Thymocyte nuclear protein 1 and an antibody Fv, one substitution at a time

Our target is thymocyte nuclear protein 1, possibly a single domain of it, and this is the sequence used: MRYWLMKSEPESFSIDDLKKRPNKTEPWDGVRNYQARNFMRDQMQVGDQVFFYHSNCDVPGIYGLAEIASTAYPDPTQFIENHHHYDATAKPEEPRWMLVDVRYLRHLKKPISLNLLKEHVEKLQGCPLIMKGNRLSVMPIRPEHWKAILALE

The binder is an antibody Fv, a heavy and a light variable domain, and it starts out as: VH: QVQLVESGPALVKPTQTLTLTCSFSGFSLSTGSIAVSWIRQPPGKALEWLALILSNDIKFYSSSLKTRLTISKDTSKSQVVLTMTNMDPVDTATYYCARTAFYEGGFMFPFDLWGRGTLVTVSS VL: QPVLTQPPSASGTPGQRVTISCSGSSSYKELHGVSWYQQVPGTAPKLLIYGNDSRPSGVPDRFSGSKSATSASLAISGLQSEDEADYYCAALDVKNALAWVFGGGTKLTVL

The two are predicted to dock like this:
């Protein structure tokens, strides 16, 4: 069992939107960072647990739990002109970008804001989410950090 | 009304080149959110996917038939064309064109709309 | 060559639940993007299930899909005489983002 955090802008796709999807599952497209792509391609397994994180909003933080619902496969949006994740250099025979499916599990009892997480830095030392300059939209969470974070709901 | 209609010859001789046209209405390839595929079905047999084209001219082909297939489009006429070379009696099939739609969030509706199909017989 | 295998036939009586399997060859590590199609003889196929387990608008909820790593299943509950048709699964090709493989098809007979 591995633990992940995955960021989404709630104006684009929120935890509530995921809950409303048919079978509460959505392809997690649009990842365009090689390290994040490698996490999805090389490490994620079906059943891995996910913090659903809302970014670029009034209260950034963790709003729900989800799970990884597939192994990685090519992200079709890299080929779709007029899609904001289009990659004009991607080739059909050598897809550059990958995605996984993500399934809703539950809302948190209370959202765990980024500000609240920063108040508990002693329990979260080395957690990439609270590190200055973090630019990853997909990141691994250590089991001890997962437990400490989840205790804050 | 949204539809696709296949047209082309009903009879082709072995070694000839088949050209099929898919004419569609009620949607456009210009948006980039739609793809058109060709699929065939020999009488009494399974469906076989052949090729797909996107609005930006990106193309995908069946790996086993790639050397015989060319897919193209004319967006102004709302048409997609399939060319298949060196026809053989085993290529006798009903040929369908079908749409795939892409929506926000990256999910697909593969082959969500099909034409009626056109039977092509390849006789020796 | 990736292959999707379905039983050539299935049967049931009205009101029963019937399942139709779709199994990937050893070329598949996992099936992706599974979809299911109903084809009434003499007509074009119709999309029943996309994304492994989702129904498009207008498809009755007695049709459901599920997937494990290398296999998928279509279930039809409350079987009706109009469900007599051929059923095909499809999945993404192992090597291509928008290339597809169809299963061999299953003829469903309603007794």
């Amino acid at each position: 069992m591995r633990y992940w955090l995955m960021k989404s802008e709630p104006e684009s796709f929120s935890i509530d939107d995921l809950k409303k999807r048919p079978n509460k599952t959505e392809p997690w497209d649009g990842v365009r960072n090689y390290q994040a792509r490698n996490f999805m391609r090389d490490q994620m397994q079906v059943g891995d647990q996910v913090f659903f994180y809302h970014s670029n909003c009034d209260v950034p933080g963790i709003y729900g739990l989800a799970e990884i619902a597939s192994t990685a496969y090519p992200d079709p949006t890299q080929f779709i002109e007029n899609h904001h994740h289009y990659d004009a250099t991607a080739k059909p025979e050598e897809p550059r970008w990958m995605l996984v499916d993500v399934r809703y599990l539950r809302h948190l009892k209370k959202p765990i804001s980024l500000n609240l997480l920063k108040e508990h830095v002693e329990k979260l030392q080395g957690c990439p989410l609270i590190m200055k300059g973090n630019r990853l939209s997909v990141m691994p969470i250590r089991p001890e950090h997962w437990k400490a974070i989840l205790a804050l709901e | 009304q949204v539809q696709l209609v296949e047209s082309g010859p009903a009879l082709v001789k072995p070694t000839q080149t088949l050209t099929l046209t898919c004419s569609f209405s009620g949607f456009s390839l210009s948006t980039g959110s739609i793809a058109v595929s060709w699929i065939r079905q020999p009488p009494g047999k399974a469906l076989e996917w052949l090729a797909l084209i996107l609005s930006n001219d990106i193309k995908f082909y069946s790996s086993s038939l790639k050397t015989r297939l060319t897919i193209s489009k004319d967006t102004s006429k709302s048409q997609v064309v399939l060319t298949m070379t060196n026809m053989d009696p085993v290529d006798t099939a009903t040929y369908y064109c079908a749409r795939t739609a892409f929506y926000e969030g990256g999910f697909m509706f593969p082959f969500d709309l099909w034409g009626r199909g056109t039977l092509v017989t390849v006789s020796s | 060559q990736p292959v999707l295998t379905q039983p050539p036939s299935a049967s049931g009586t009205p009101g029963q639940r019937v399942t139709i399997s779709c199994s990937g060859s050893s070329s598949y590590k996992e099936l992706h993007g599974v979809s299911w199609y109903q084809q009434v003889p003499g007509t074009a196929p119709k999309l029943l299930i996309y994304g492994n387990d989702s129904r498009p608008s207008g498809v009755p909820d007695r049709f459901s899909g599920s997937k494990s790593a290398t296999s998928a299943s279509l279930a039809i509950s409350g079987l009706q005489s109009e469900d007599e048709a051929d059923y095909y699964c499809a999945a993404l090709d192992v090597k291509n983002a928008l290339a597809w493989v169809f299963g061999g098809g299953t003829k469903l007979t309603v007794l």

Everything here, structures and outcomes alike, is computed, and nothing has been measured at the bench. Residues are counted straight along each chain, not by an antibody numbering scheme.

The first step combines heavy Ser55Gly/heavy Gly105Pro/light His32Tyr, and it is worth a look, because it is predicted to impair binding to the target severely. The template stays as it was. In that template, light His32, in the first light CDR, hydrogen-bonds to target Thr71 and packs against Thr71 and Tyr73. Heavy Ser55, in CDR-H2, only brushes target Glu81, and heavy Gly105, in CDR-H3, lies lightly against Glu26, Pro27 and Asp29. With all three changed, the model finds no arrangement it can trust, so there are no new contacts to read. Proline stiffens a loop that glycine leaves flexible, which may contribute, but the three substitutions were never separated here.

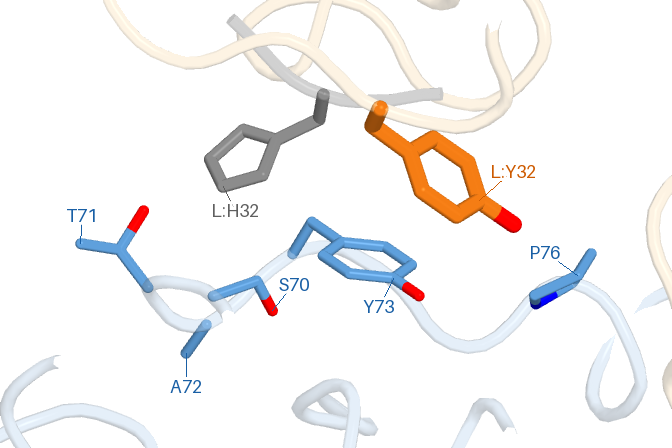
Close-up of light His32Tyr with target residues Ser70, Thr71, Ala72, Tyr73 and Pro76; the old side chain is gray, the new one orange and the target blue. Dashes in these pictures mark polar contacts in a single prediction; the discussion ignores those that don't recur across predictions.

Next, two aromatic residues in CDR-H3. The heavy Phe102Tyr/heavy Phe107Ile variant — drop; it is predicted to bind the target far worse. We keep the template. There, heavy Phe102 packs on target Ile80, and heavy Phe107 packs on Arg21 and Pro27. The pair leaves the complex without a reliable predicted pose. Tyrosine brings a polar hydroxyl to a greasy contact, and isoleucine gives up an aromatic ring, so either could plausibly hurt. The step cannot say which one does.

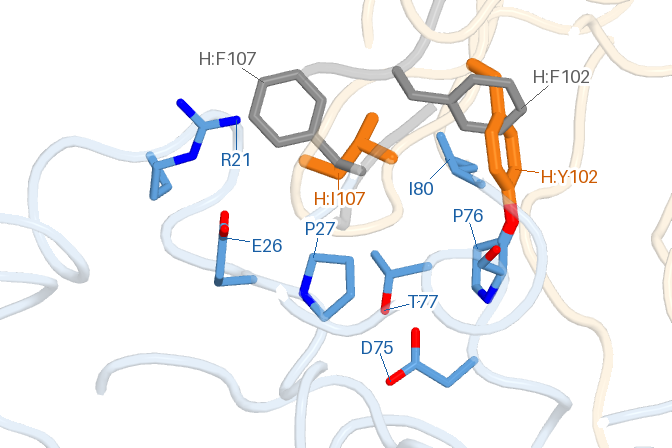
Close-up of heavy Phe102Tyr and heavy Phe107Ile near target residues Arg21, Glu26, Pro27, Asp75, Pro76, Thr77 and Ile80.

Now position 102 by itself. Heavy Phe102Arg was evaluated for its effect on binding to the target, and the computed call is strongly unfavorable. The template is unchanged. The phenylalanine rests on target Ile80, a purely hydrophobic neighbor. With arginine there, no dependable pose comes back. The likely reason is that a charged side chain is a poor partner for an isoleucine.

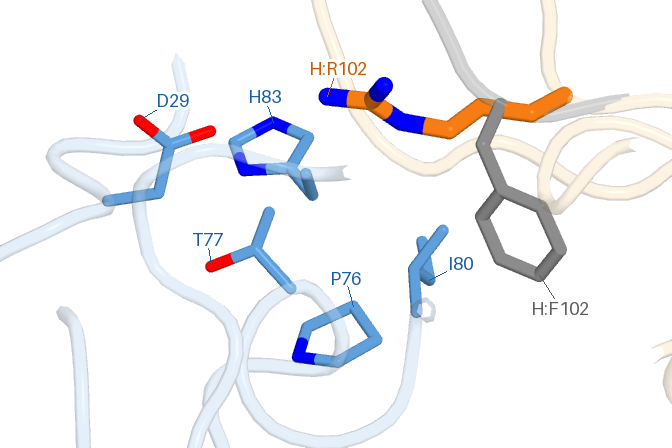
Close-up of heavy Phe102Arg near target residues Asp29, Pro76, Thr77, Ile80 and His83.

We move to CDR-H2. In this binder, heavy Leu54Gly is predicted to reduce binding by a large margin, and the template carries on without it. Heavy Leu54 packs against target Phe79 and Ile80. Glycine has no side chain to offer them, and the model loses its confidence in the whole arrangement. The natural inference is that this hydrophobic patch needs something to fill it.

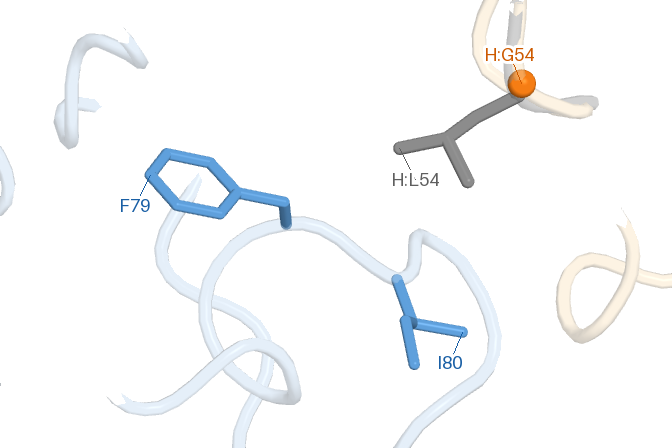
Close-up of heavy Leu54Gly near target residues Phe79 and Ile80.

Over to the light chain, and a framework residue. The light Tyr50Phe substitution is expected to reduce affinity for the target, plainly though not drastically. The template stands. Light Tyr50 only grazes target Pro22, and the phenylalanine version has no trustworthy pose to compare. The change removes a single hydroxyl, so the loss of that polar group is the obvious suspect, but the template's contacts show no bond that depends on it. The result is largely unexplained.

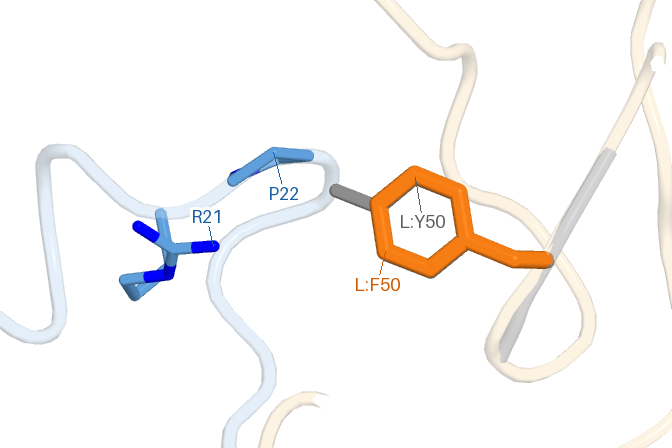
Close-up of light Tyr50Phe, with the variant laid onto the earlier design's pose, near target residues Arg21 and Pro22.

Back in CDR-H2, heavy Asn56Asp is worth a look, because it is predicted to impair binding to the target badly. The template keeps its asparagine. That side chain hydrogen-bonds to the backbone of target Phe79 and packs on target Glu81. Aspartate is almost the same size but carries a negative charge, and the predicted pose is no longer credible. Repulsion between that charge and the nearby glutamate is a reasonable explanation.

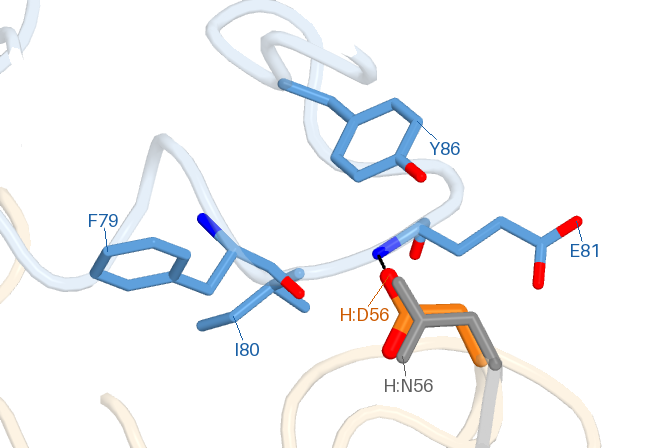
Close-up of heavy Asn56Asp near target residues Phe79, Ile80, Glu81 and Tyr86.

The next substitution is in the third light CDR, at a residue with no steady contact to the target. The light Val94Pro variant — keeper; it is predicted to bind the target better. It becomes the new template. Proline at 94 doesn't touch the target steadily either. What changes is nearby: light His32 gains a hydrogen bond to the backbone of target Thr71, while no longer packing on that residue. Proline restricts the backbone, so it may be steadying the loop, but the contacts alone do not prove it.

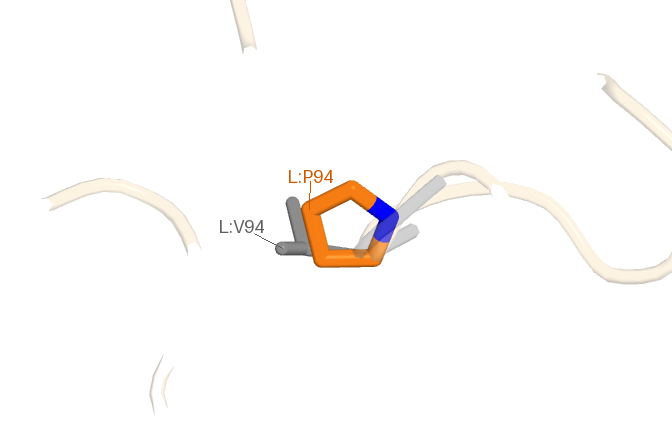
Close-up of light Val94Pro; no target residue is close enough to be drawn.

On that new template, light Asp53Phe/light Leu92Pro was evaluated for its effect on binding to the target, and the predicted call is neutral. With nothing gained overall, the template stays put. Light Asp53, in CDR-L2, hydrogen-bonds to target Asn23 and packs on it. Phenylalanine gives up the side-chain bond but packs on Pro22, Asn23 and Thr25. Light Leu92, meanwhile, packs on target Tyr73, and proline loses that contact. Light His32 also drops its bond to the backbone of Thr71. Perhaps the broader packing at 53 pays for the losses elsewhere, but as a pair the two cannot be scored separately.

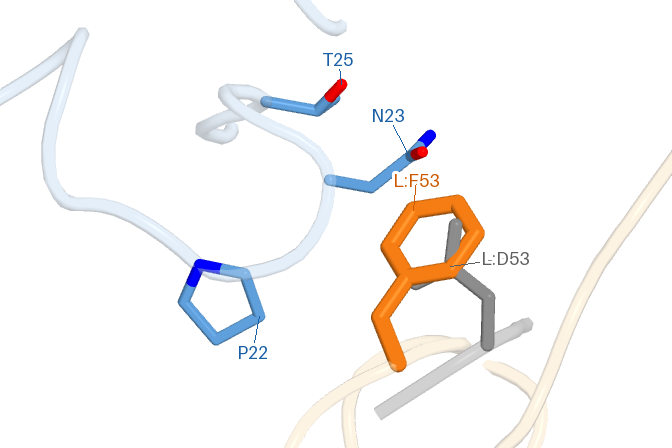
Close-up of light Asp53Phe near target residues Pro22, Asn23 and Thr25.

In this binder, heavy Gly32Phe/light Leu98Gln is predicted to reduce binding heavily, so we return to the template. Heavy Gly32, in CDR-H1, just reaches target Asn82, and light Leu98, in CDR-L3, just reaches target Pro76. After the change the model cannot place the partners convincingly. A bulky ring where there was only glycine may crowd the interface, though the glutamine could share the blame.

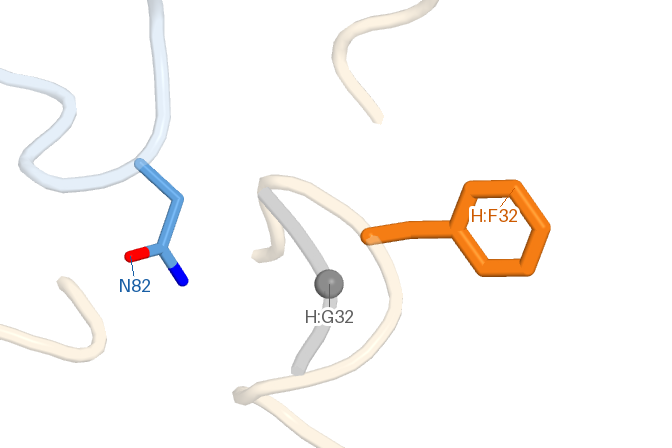
Close-up of heavy Gly32Phe near target residue Asn82.

The following step joins three changes, one of them undoing an earlier gain. The heavy Phe107Ile/light Asn52Asp/light Pro94Val substitution is predicted to reduce affinity for the target, and the template holds. Heavy Phe107 packs on target Arg21, and isoleucine keeps no steady contact. Light Asp52 does form a salt bridge with Arg21 and packs on Pro22, and light Val94 now packs on Tyr73. But the whole pose shifts. Light Glu30 trades its hydrogen bonds to Thr71 for a salt bridge with Arg103, light His32 picks up bonds to Tyr73 and Asp101, and heavy Thr31 loses its backbone bond to Asn82. The new charge pairs apparently do not repay what the shift costs, and no single substitution can be held responsible.

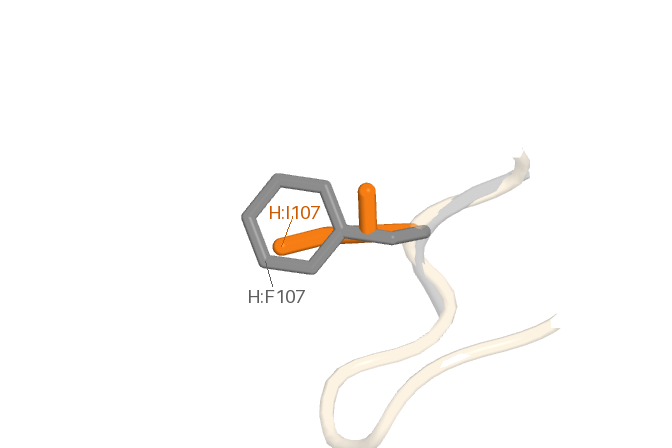
Close-up of heavy Phe107Ile, with the old binder laid onto the new pose; no target residue is close enough to be drawn.

Light Leu92Pro/light Asn96Gln is worth a look, because it is predicted to impair binding to the target. The template remains. As before, proline at 92 loses the packing on Tyr73, and light His32 loses its bond to the backbone of Thr71. Light Asn96 lightly touches target Pro92 and Glu93, and the longer glutamine touches only Pro92. Light Ala97 and light Leu98 gain packing on Pro76, which evidently isn't enough. Since Leu92Pro was part of a neutral pair earlier, the glutamine is a suspect, but the partner differed then, so the question stays open.

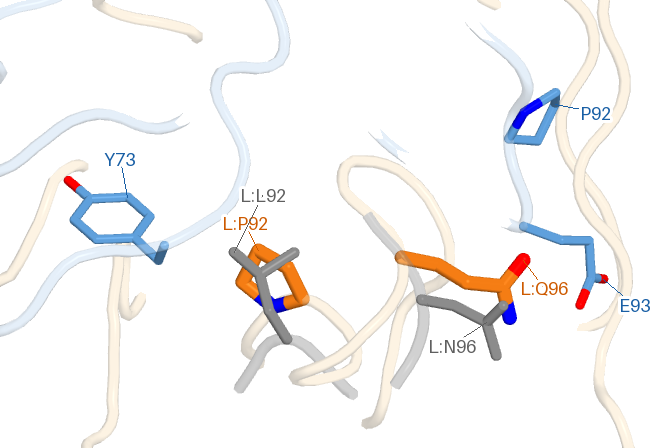
Close-up of light Asn96Gln and light Leu92Pro near target residues Tyr73, Pro92 and Glu93.

Light position 32 comes back, this time alone. The light His32Pro variant — drop; it is predicted to bind the target far worse. We stay with histidine, which hydrogen-bonds to both the side chain and the backbone of target Thr71 and packs on Tyr73. Proline's side chain can neither hydrogen-bond nor offer an aromatic face, which probably explains why no believable pose survives.

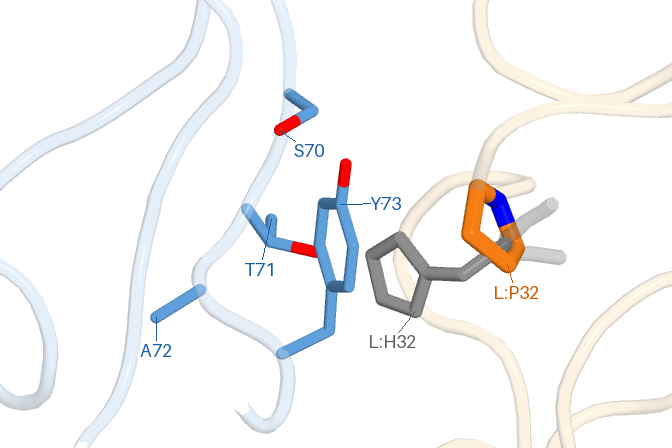
Close-up of light His32Pro near target residues Ser70, Thr71, Ala72 and Tyr73.

Same position, different side chain. Light His32Trp was evaluated for its effect on binding to the target, and the computed call is unfavorable, though less severely than for proline. The template keeps its histidine. Tryptophan still hydrogen-bonds to Thr71 and packs on Ala72 and Tyr73, but the bond to the Thr71 backbone is gone. An aromatic ring with one hydrogen bond seems to be only a partial substitute here.

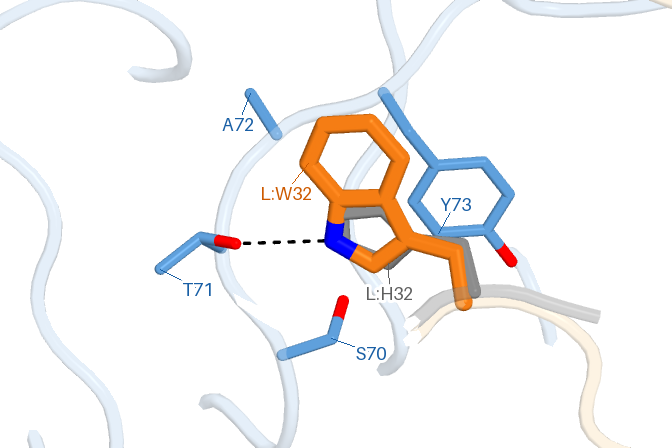
Close-up of light His32Trp near target residues Ser70, Thr71, Ala72 and Tyr73.

We return to CDR-H3. In this binder, heavy Gly105His/heavy Phe107Glu is predicted to boost binding, and the pair enters the template. Glycine at 105 had only faint contact with Glu26, Pro27 and Asp29, while histidine packs on target Phe13. At 107, phenylalanine packed on Arg21, and glutamate makes a salt bridge with it. Opposite charges meeting at 107 are the simplest explanation, with the credit shared between the two substitutions.

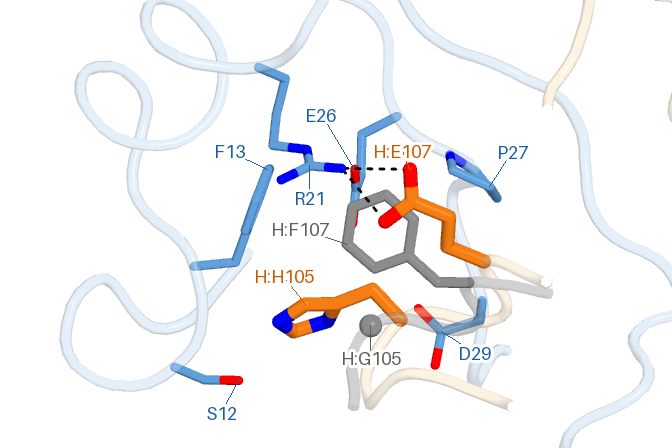
Close-up of heavy Gly105His and heavy Phe107Glu near target residues Ser12, Phe13, Arg21, Glu26, Pro27 and Asp29.

From there, the heavy Phe60Trp/heavy Glu104Asp/heavy His105Arg substitution is predicted to enhance affinity for the target, and it too is carried forward. Heavy residue 60 moves its packing from Pro92 to Glu93. Heavy Asp104 keeps the backbone hydrogen bond to His83 and adds one from its side chain. Heavy Arg105 still packs on Phe13 and now forms salt bridges with Glu26 and Asp29. Elsewhere, heavy Phe102 and heavy Met108 gain packing on Pro76, and light Asn96 on Pro92. A positive charge facing two acidic residues is a sensible reason, but the three arrived together.

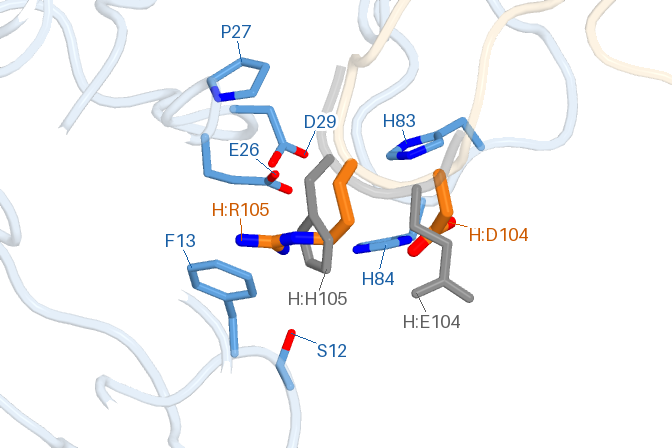
Close-up of heavy His105Arg and heavy Glu104Asp near target residues Ser12, Phe13, Glu26, Pro27, Asp29, His83 and His84.

That last template is the overall best, predicted to bind far better than the starting design, with moderate confidence in its interface. It carries light Val94Pro and heavy Phe60Trp, Glu104Asp, Gly105Arg and Phe107Glu: VH: QVQLVESGPALVKPTQTLTLTCSFSGFSLSTGSIAVSWIRQPPGKALEWLALILSNDIKWYSSSLKTRLTISKDTSKSQVVLTMTNMDPVDTATYYCARTAFYDRGEMFPFDLWGRGTLVTVSS VL: QPVLTQPPSASGTPGQRVTISCSGSSSYKELHGVSWYQQVPGTAPKLLIYGNDSRPSGVPDRFSGSKSATSASLAISGLQSEDEADYYCAALDPKNALAWVFGGGTKLTVL

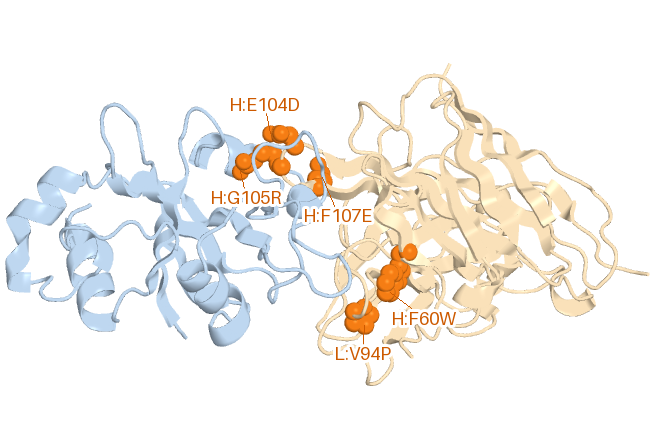
The whole final complex, target pale blue and binder pale orange, with the side chains that differ from the start shown as orange spheres.

So what does this target want from a binder? On the heavy chain, the predictions favor a hydrophobic side chain at 54, against Phe79, and an aromatic one at 102, against Ile80 and Pro76. Glycine at 54 and arginine at 102 each fail alone. At 56 they favor a neutral, polar asparagine; avoid a negative charge beside Glu81.

The tip of CDR-H3 is where charge appears to help. The predictions favor an acidic residue at 107 to meet Arg21, a basic one at 105 to meet Glu26 and Asp29, and a short acidic one at 104 for His83. Each of these came with partners, so their separate worth is unknown. Proline at 105 and isoleucine at 107 appeared only in losing combinations. Tryptophan at 60 is acceptable in the best design, but its own share is unclear.

On the light chain, 32 is the clearest position: keep histidine, which bonds to Thr71 and packs on Tyr73. Proline and tryptophan both lose there on their own, and tyrosine was in a combination that failed. Tyrosine at 50 is favored over phenylalanine, for reasons the contacts don't show, and proline at 94 helps without touching the target. Position 53 looks more forgiving, since phenylalanine there was neutral alongside a second change. Leucine at 92 and asparagine at 96 are the cautious choices, because replacing both together is predicted to weaken binding.